Nanobody design against a plant (S)-ureidoglycine aminohydrolase cupin domain

The target is an (S)-ureidoglycine aminohydrolase cupin domain-containing protein from Magnoliopsida.

Target sequence: MASSSSSNPEDMSTDPSNLTILVERDPPESRLAELGIKSWPKWGCPPGKFPLKFEAKQTSYLLKGKVKAYIKESSECVEFGARDLVTIPKGLSCTWDVSIAVDKHYKFDPS

Starting nanobody, numbered sequentially along the chain: DVQLQASGGGSVQAGGSLRLSCVASQNISRFQSMGWYRQVPGSQRERVALIIGEYTDYAGSVEGRFTISRDNAKNSIYLQMNNLKPEDSAVYYCRADGSRSYWGQGTQVTVSS

Predicted starting complex, target first:
């Protein structure tokens, strides 16, 4: 089976039909420092339900928030919140159901 | 590349109104969010309004006086500013978040007492 399923498109295969949101919960301070998250721009949104489309890979670290993300045309729902490091692949469309206002650092990951 | 052009600033007496416009060089429905920010010299830019699809949010200092809106056909967002106060004087910038963050050039709003 040459189409080994990998959720990371930078690995040896492309997997455009299996987009998902990766969550690393409460990463250690040394990992956050290595990534340089404090130098990343800030973004936030109020509670609510709104559709989002990610035209580039985005890595986010939530300072505050609680989100259920429903991935478009999938049964998958991904939950994340404060102190989570969240990676959203290029091309993903989802609906965020935000129950606690989001405050996060983020960056677009061109490579 | 995305270009944003903000306009509509000017001078007005306190209690007056202004309407700012921001025109994007591409279809604004592709952005995950857009907003209006303002900056006085020596301070950081502060967000005054946010729009995500149908949802809007405002800074407390402008709630009830400012309204952000979107016109997808004109690739534009607007900021209707009513009951203006001298503390609203600032350079106003529009911002869009999509494949990266984009900023427009500022437009000056001056409110005299």
């Amino acid at each position: 089976m040459a189409s080994s399923s990998s959720s990371n498109p930078e690995d040896m295969s492309t997997d455009p039909s299996n987009l998902t949101i990766l969550v690393e919960r409460d990463p250690p301070e040394s990992r956050l420092a290595e990534l340089g998250i404090k130098s990343w721009p800030k973004w936030g949104c109020p509670p609510g339900k709104f559709p989002l489309k990610f035209e580039a890979k985005q890595t986010s670290y939530l300072l505050k928030g609680k989100v259920k993300a429903y991935i478009k045309e999938s049964s998958e729902c991904v939950e994340f919140g404060a102190r989570d490091l969240v990676t959203i692949p290029k091309g993903l469309s989802c609906t965020w159901d935000v129950s606690i206002a989001v405050d996060k650092h983020y960056k677009f990951d061109p490579s | 590349d995305v270009q944003l052009q903000a306009s509509g600033g000017g001078s007005v007496q306190a209690g007056g109104s202004l309407r700012l416009s921001c025109v994007a060089s591409q279809n604004i429905s592709r952005f995950q969010s857009m907003g209006w920010y303002r900056q006085v010299p020596g301070s950081q830019r502060e967000r005054v309004a946010l729009i995500i699809g149908e949802y809007t949010d405002y800074a407390g200092s402008v709630e009830g006086r400012f309204t952000i809106s979107r016109d997808n056909a004109k690739n534009s967002i607007y900021l209707q500013m009513n009951n203006l106060k001298p503390e609203d004087s600032a350079v106003y910038y529009c911002r869009a978040d999509g494949s990266r963050s984009y900023w427009g050039q500022g437009t000056q709003v001056t409110v005299s007492s």

All structures and binding outcomes here are computed predictions, with no experimental measurements behind them.

Candidate 1 makes two mutations in the nanobody, S33L and R95Q. In CDR1, S33 hydrogen-bonds to the target's W43 and rests against it, while R95 in CDR3 hydrogen-bonds to the target's Y106. Once both are in the sequence, predicted affinity is much lower, and the starting nanobody remains the working design. The model cannot place the variant reliably. Leucine has no hydroxyl and glutamine has less reach than arginine, so either hydrogen bond could be the costly loss.

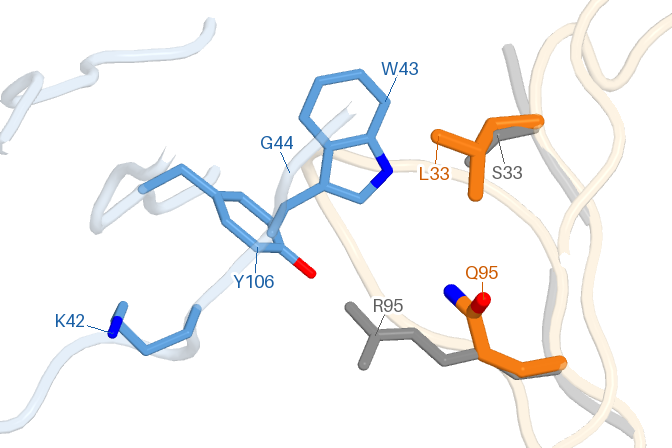
S33L and R95Q overlaid on the earlier pose near target K42, W43, G44 and Y106, with old side chains gray, new ones orange and target residues blue. Throughout, dashed lines are the polar contacts of just the one model drawn; the text follows the consensus of the predictions, so the two can differ.

Candidate 2 is D57R. This CDR2 aspartate lies against P46, in a target loop. The mutant is expected to bind less avidly than the working design and is dropped. Its position on the target is uncertain. Proline offers no charged partner, and a long, positive side chain may fit beside it less easily than a short one.

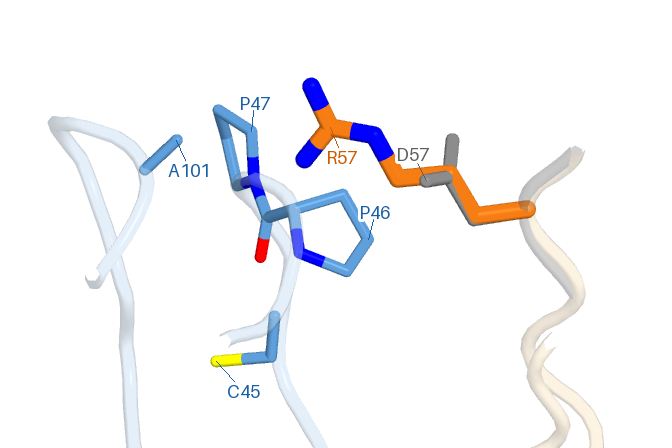
D57R overlaid on the earlier pose near target C45, P46 and P47.

Candidate 3 is S99I, in CDR3, where the serine only grazes the target's E55, A56 and F108. Predicted recognition of the target is poorer, so serine stays. No dependable binding geometry emerges. A branched, nonpolar side chain may be a poor neighbor for the acidic E55, though such faint contacts say little about the cause.

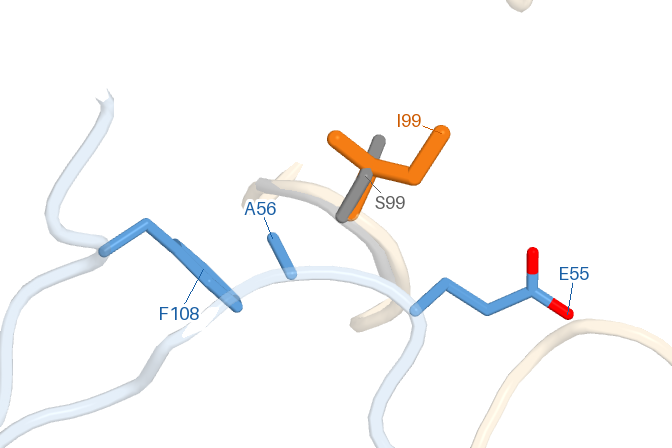
S99I overlaid on the earlier pose near target E55, A56 and F108.

Candidate 4 combines R30V and S33E in CDR1. R30 forms a salt bridge with the target's E55, and S33 holds the hydrogen bond to target W43. The variant is predicted to bind worse and is set aside. Its docking is unresolved. Valine cannot form a salt bridge, and glutamate brings length and negative charge to a spot beside an aromatic ring. Either could be responsible.

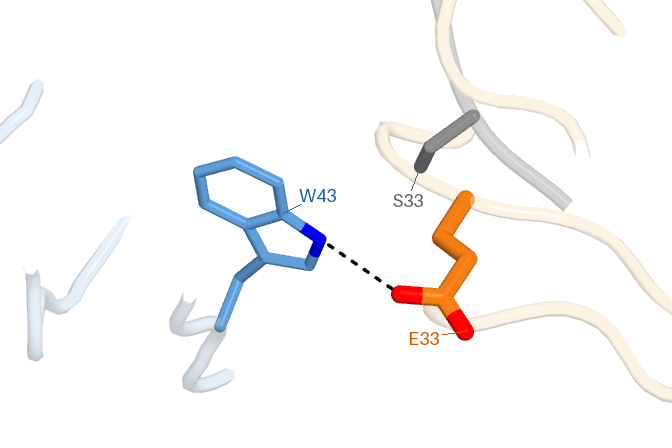
S33E beside target W43.

Candidate 5 pairs D97R with S101T. Both original CDR3 residues hydrogen-bond to Y106 on a target strand. The modelled complex holds together far less tightly than that of the working design, and neither mutation is kept. There is no trustworthy structure to inspect. Reversing the charge at 97 is chemically more drastic than adding a methyl group at 101, but this pair cannot separate the two.

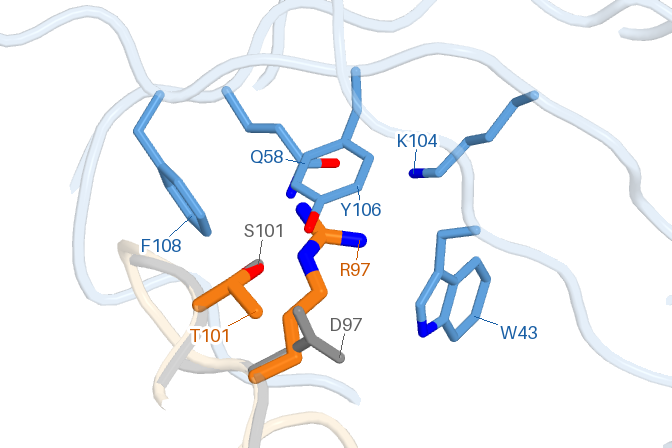
D97R and S101T overlaid on the earlier pose near target W43, Q58, Y106 and F108.

Candidate 6 is G98A, at a CDR3 glycine in marginal contact with the target's F108. With alanine in the sequence, computed affinity is lower, and the mutation is discarded. The variant finds no well-defined place on the target, and the contacts do not explain why one methyl group matters.

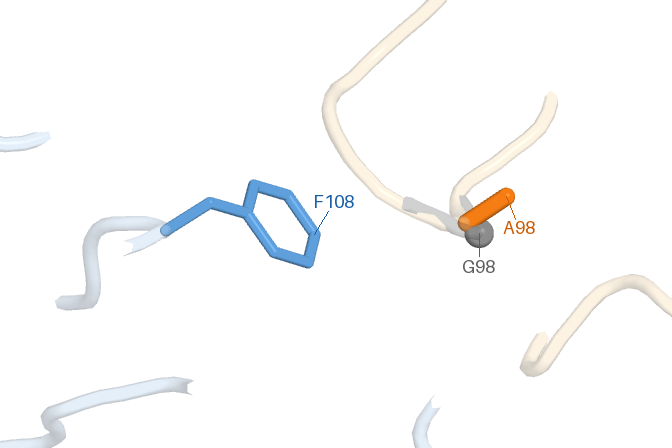
G98A overlaid on the earlier pose near target F108.

Candidate 7 is L50I. This CDR2 leucine sits against C45 on a target strand. The mutant should, by prediction, bind less avidly than the working design, so leucine stays. The model is unsure how it docks. Isoleucine is the same size and similarly hydrophobic but branches closer to the backbone, which suggests that shape matters here.

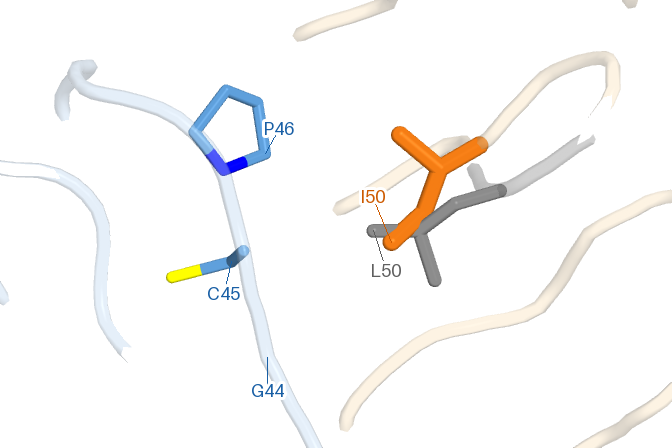
L50I near target G44, C45 and P46.

Candidate 8 is D97Y, replacing the CDR3 aspartate that hydrogen-bonds to the target's Y106. Modelled recognition is poorer, and the working design is unchanged. No reliable arrangement of the complex is found. Tyrosine can also form hydrogen bonds, but its neutral hydroxyl at the end of a large ring is probably a poor substitute for a compact carboxylate.

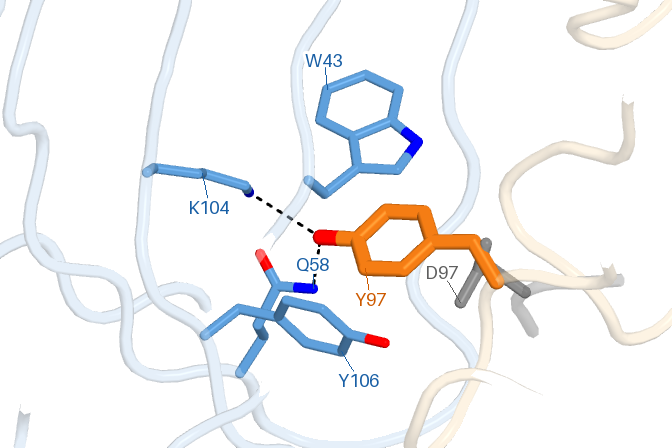
D97Y near target W43, Q58, K104 and Y106.

Candidate 9 is I52W. The CDR2 isoleucine nestles against two aromatic target residues, W43 and F50. The variant is expected to bind worse and is not retained. Its binding mode is uncertain. Tryptophan is largely nonpolar too, but its broad, flat ring may not match a surface that suits compact, branched isoleucine.

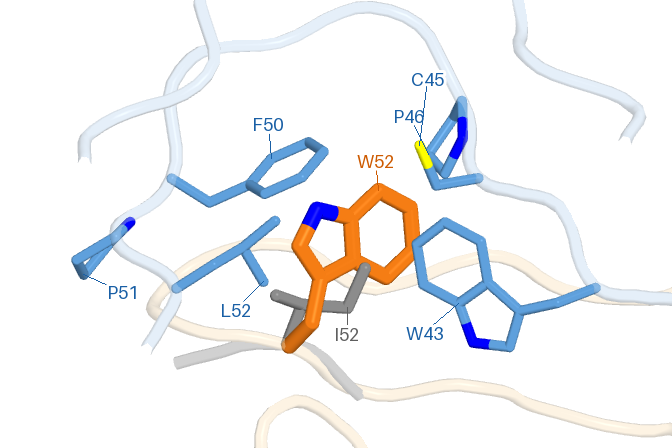
I52W overlaid on the earlier pose near target W43, C45, F50 and L52.

Candidate 10 is S101I, at the CDR3 serine that hydrogen-bonds to the target's Y106. The predicted complex is far tighter, and this becomes the working design. I101 packs against the target's P41, Y106 and F108. The serine's hydrogen bond is gone, as is the one from nanobody R95 to Y106. Covering a patch of proline and aromatic rings with a hydrophobic side chain appears to be worth more than both.

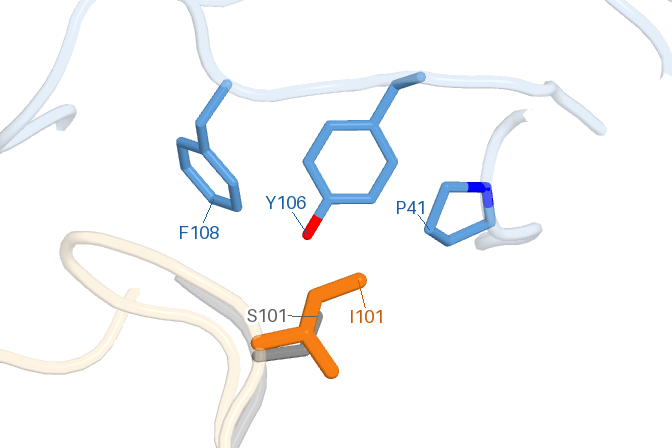
S101I beside target P41, Y106 and F108.

Candidate 11 adds D97Y and I101V to the S101I design. D97 hydrogen-bonds to the target's Y106, and I101 covers target P41, Y106 and F108. Once these two are in place, predicted affinity is much lower, and both are rejected. The variant cannot be positioned with confidence. D97Y was already unfavorable alone in candidate 8. The shorter valine may also cover less of the patch, but its share is unknown.

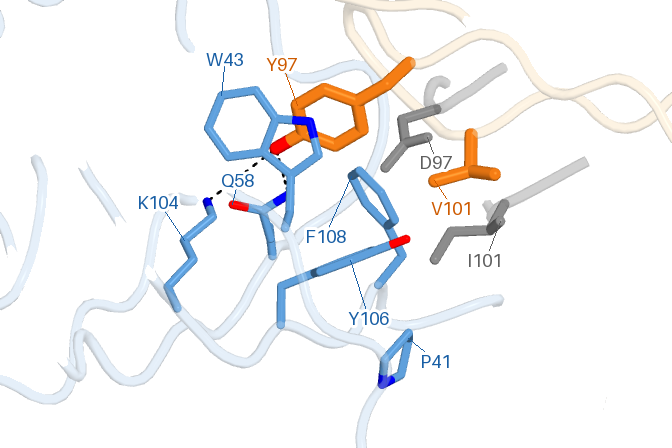
D97Y and I101V near target P41, W43, Y106 and F108.

Candidate 12 is I52M, again at the CDR2 residue that meets the target's W43 and F50. The mutant is expected to bind far less avidly than the working design, so isoleucine stays. No clear docking results. Flexible, unbranched methionine now joins bulky tryptophan as an unfavorable replacement, suggesting that this site needs isoleucine's shape as well as its hydrophobicity.

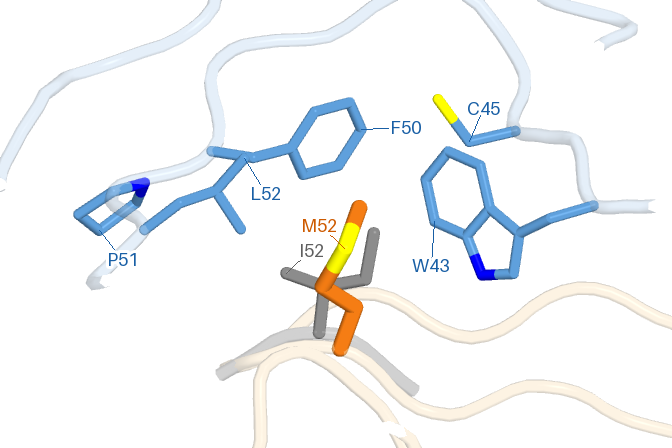
I52M near target W43, C45, F50 and L52.

Candidate 13 combines G98Y and S99N in CDR3. G98 just brushes the target's F108, and S99 lightly touches target E55, A56 and F108. Predicted recognition is better, and both mutations join S101I in the working design. Y98 and N99 each pack against E55. Larger side chains with polar ends may suit this acidic loop, which would fit the setbacks with nonpolar alanine at 98 and isoleucine at 99. Neither mutation is tested alone, so the gain belongs to the pair.

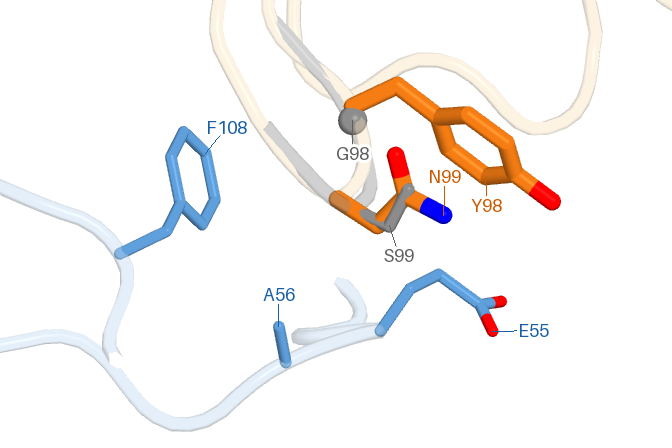
G98Y and S99N near target E55, A56 and F108.

Candidate 14 is R100G, at a CDR3 arginine that makes only glancing contact with the target's F108. The variant is computed to bind better, and G100 is carried into the working design. Glycine touches F108 just as faintly, so the contacts do not account for the gain. One possibility is that a more pliable backbone helps the neighboring CDR3 residues settle against the target.

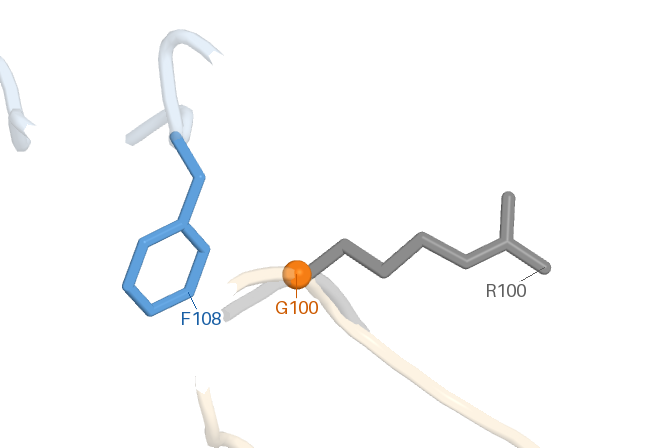
R100G beside target F108.

Candidate 15 pairs D97N with I101R. In the working design, D97 hydrogen-bonds to the target's Y106 and also packs against Y106 and F108, while I101 covers those two rings and target P41. The modelled complex is far less tight, and the pair is dropped. Its geometry is unresolved. One mutation removes a negative charge and the other puts a positive charge on a hydrophobic patch, and either could do the damage.

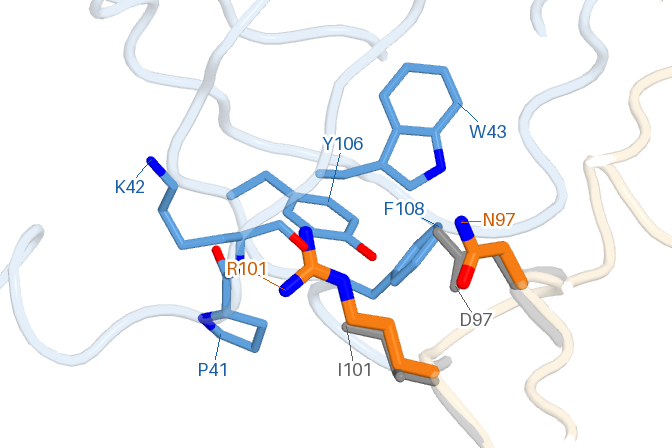
D97N and I101R overlaid on the earlier pose near target P41, W43, Y106 and F108.

Candidate 16 makes Y55F and D57Y in CDR2. At this stage Y55 lies against the target's P46 and F50, and D57 against P46. With both mutations present, computed affinity is lower, so the working design stands. F55 keeps F50 but trades P46 for the target's P51, while Y57 still touches P46. The new ring at 57 may crowd its neighbor away from P46, or the missing hydroxyl at 55 may matter.

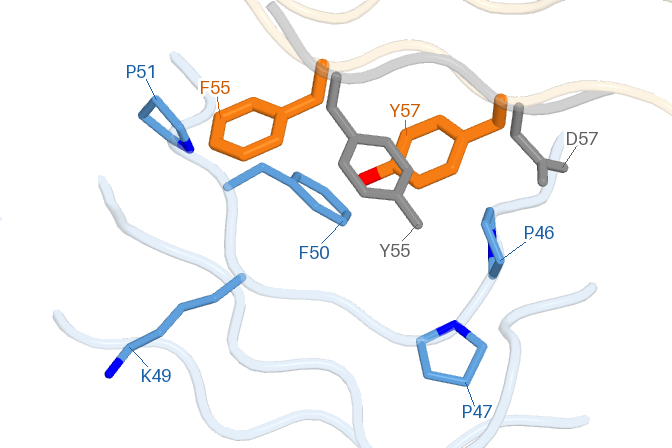
Y55F and D57Y near target P46, P47, F50 and P51.

Candidate 17 is L50K. The CDR2 leucine now packs against both W43 and C45 of the target. The mutant is predicted to bind far less avidly than the working design and is rejected. K50 hydrogen-bonds to the backbone of target G44, and nanobody I52 picks up contact with C45. However, the working design's hydrogen bonds from Q32 in CDR1 to the target's K53 backbone, from framework R47 to the G44 backbone, and from R95 to Y106 (regained since candidate 10) all disappear. Giving up leucine's nonpolar fit seems to unsettle much of the interface.

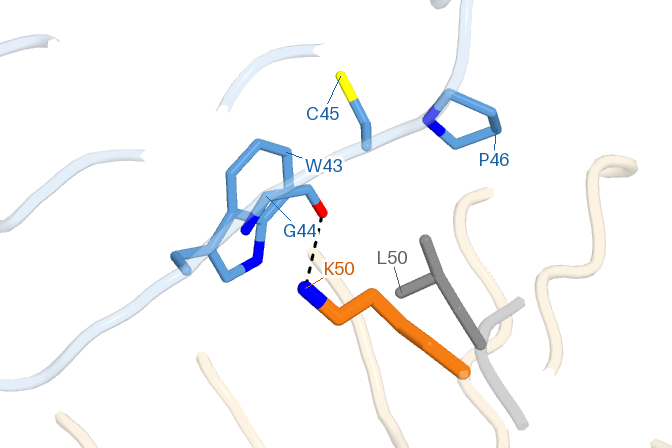
L50K near target W43, G44, C45 and P46.

Candidate 18 is L50T, at the same leucine over the target's W43 and C45. Modelled recognition is much poorer, and L50 is retained. T50 makes no lasting contact with the target, and nanobody Q32 and R47 again lose their hydrogen bonds to the target backbone. Threonine is probably too short and polar. Taken with the isoleucine and lysine variants, this suggests that leucine's reach and shape help seat the nanobody.

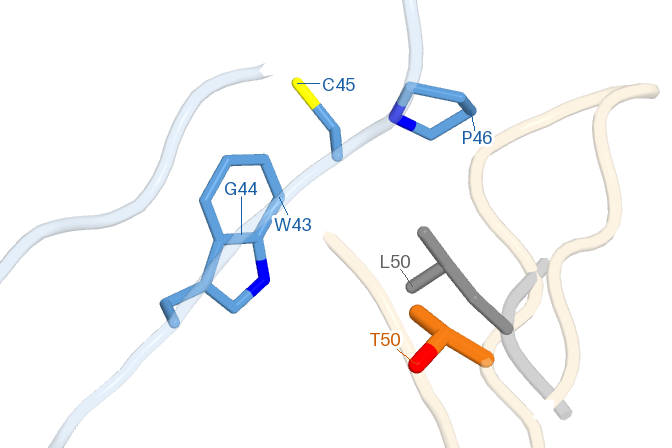
L50T near target W43, G44, C45 and P46.

Candidate 19 is D97N alone, at the CDR3 aspartate that hydrogen-bonds to the target's Y106 and packs against Y106 and F108. The variant is expected to bind far worse and is not kept. The model cannot settle on a placement. Asparagine is nearly the same size, so the carboxylate itself probably matters, consistent with the arginine and tyrosine variants. D97N alone could also account for candidate 15, leaving the effect of I101R unknown.

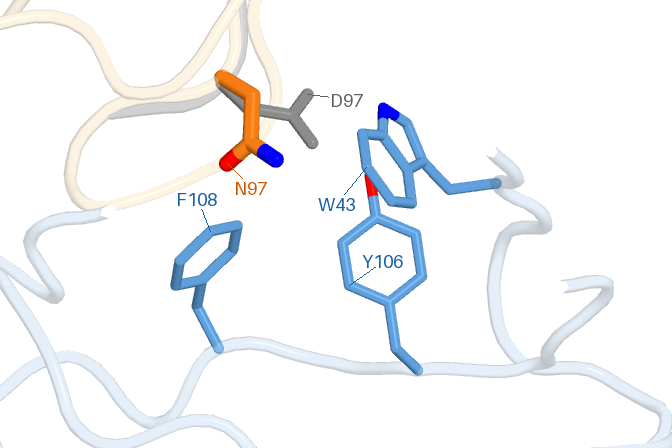
D97N overlaid on the earlier pose near target W43, Y106 and F108.

The best design overall is candidate 14, carrying G98Y, S99N, R100G and S101I, all in CDR3. Its interface is modelled with confidence, and its predicted binding is far better than that of the starting nanobody.

Final sequence: DVQLQASGGGSVQAGGSLRLSCVASQNISRFQSMGWYRQVPGSQRERVALIIGEYTDYAGSVEGRFTISRDNAKNSIYLQMNNLKPEDSAVYYCRADYNGIYWGQGTQVTVSS

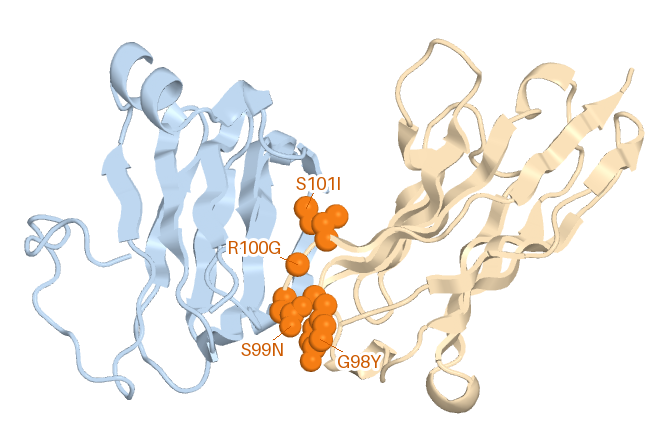
The whole final complex, with the target pale blue, the nanobody pale orange and side chains that differ from the start as orange spheres.

The predictions favor a binder that covers this target's exposed rings with well-fitting nonpolar side chains. Isoleucine at nanobody position 101 lies over target P41, Y106 and F108, leucine at 50 over W43 and C45, and isoleucine at 52 over W43 and F50. Aspartate at 97 appears to be the key polar residue, hydrogen-bonding to Y106. Beside the target's E55, the favored CDR3 has tyrosine and asparagine together at 98 and 99, followed by glycine.

Other nanobody residues complete the modelled interface, though their individual value is less well tested. S33 hydrogen-bonds to target W43, R47 to the G44 backbone, and R95 to Y106 and the K42 backbone. Q32 bonds to the target's Q58 and K53 backbone and rests on F54. Y55 and D57 both meet target P46, with Y55 also reaching F50.

The predictions argue against alanine at 98, isoleucine at 99, arginine at 57, and short or charged replacements for L50. They also warn against swaps that look conservative, since L50I lowers predicted binding and I52M and D97N lower it sharply.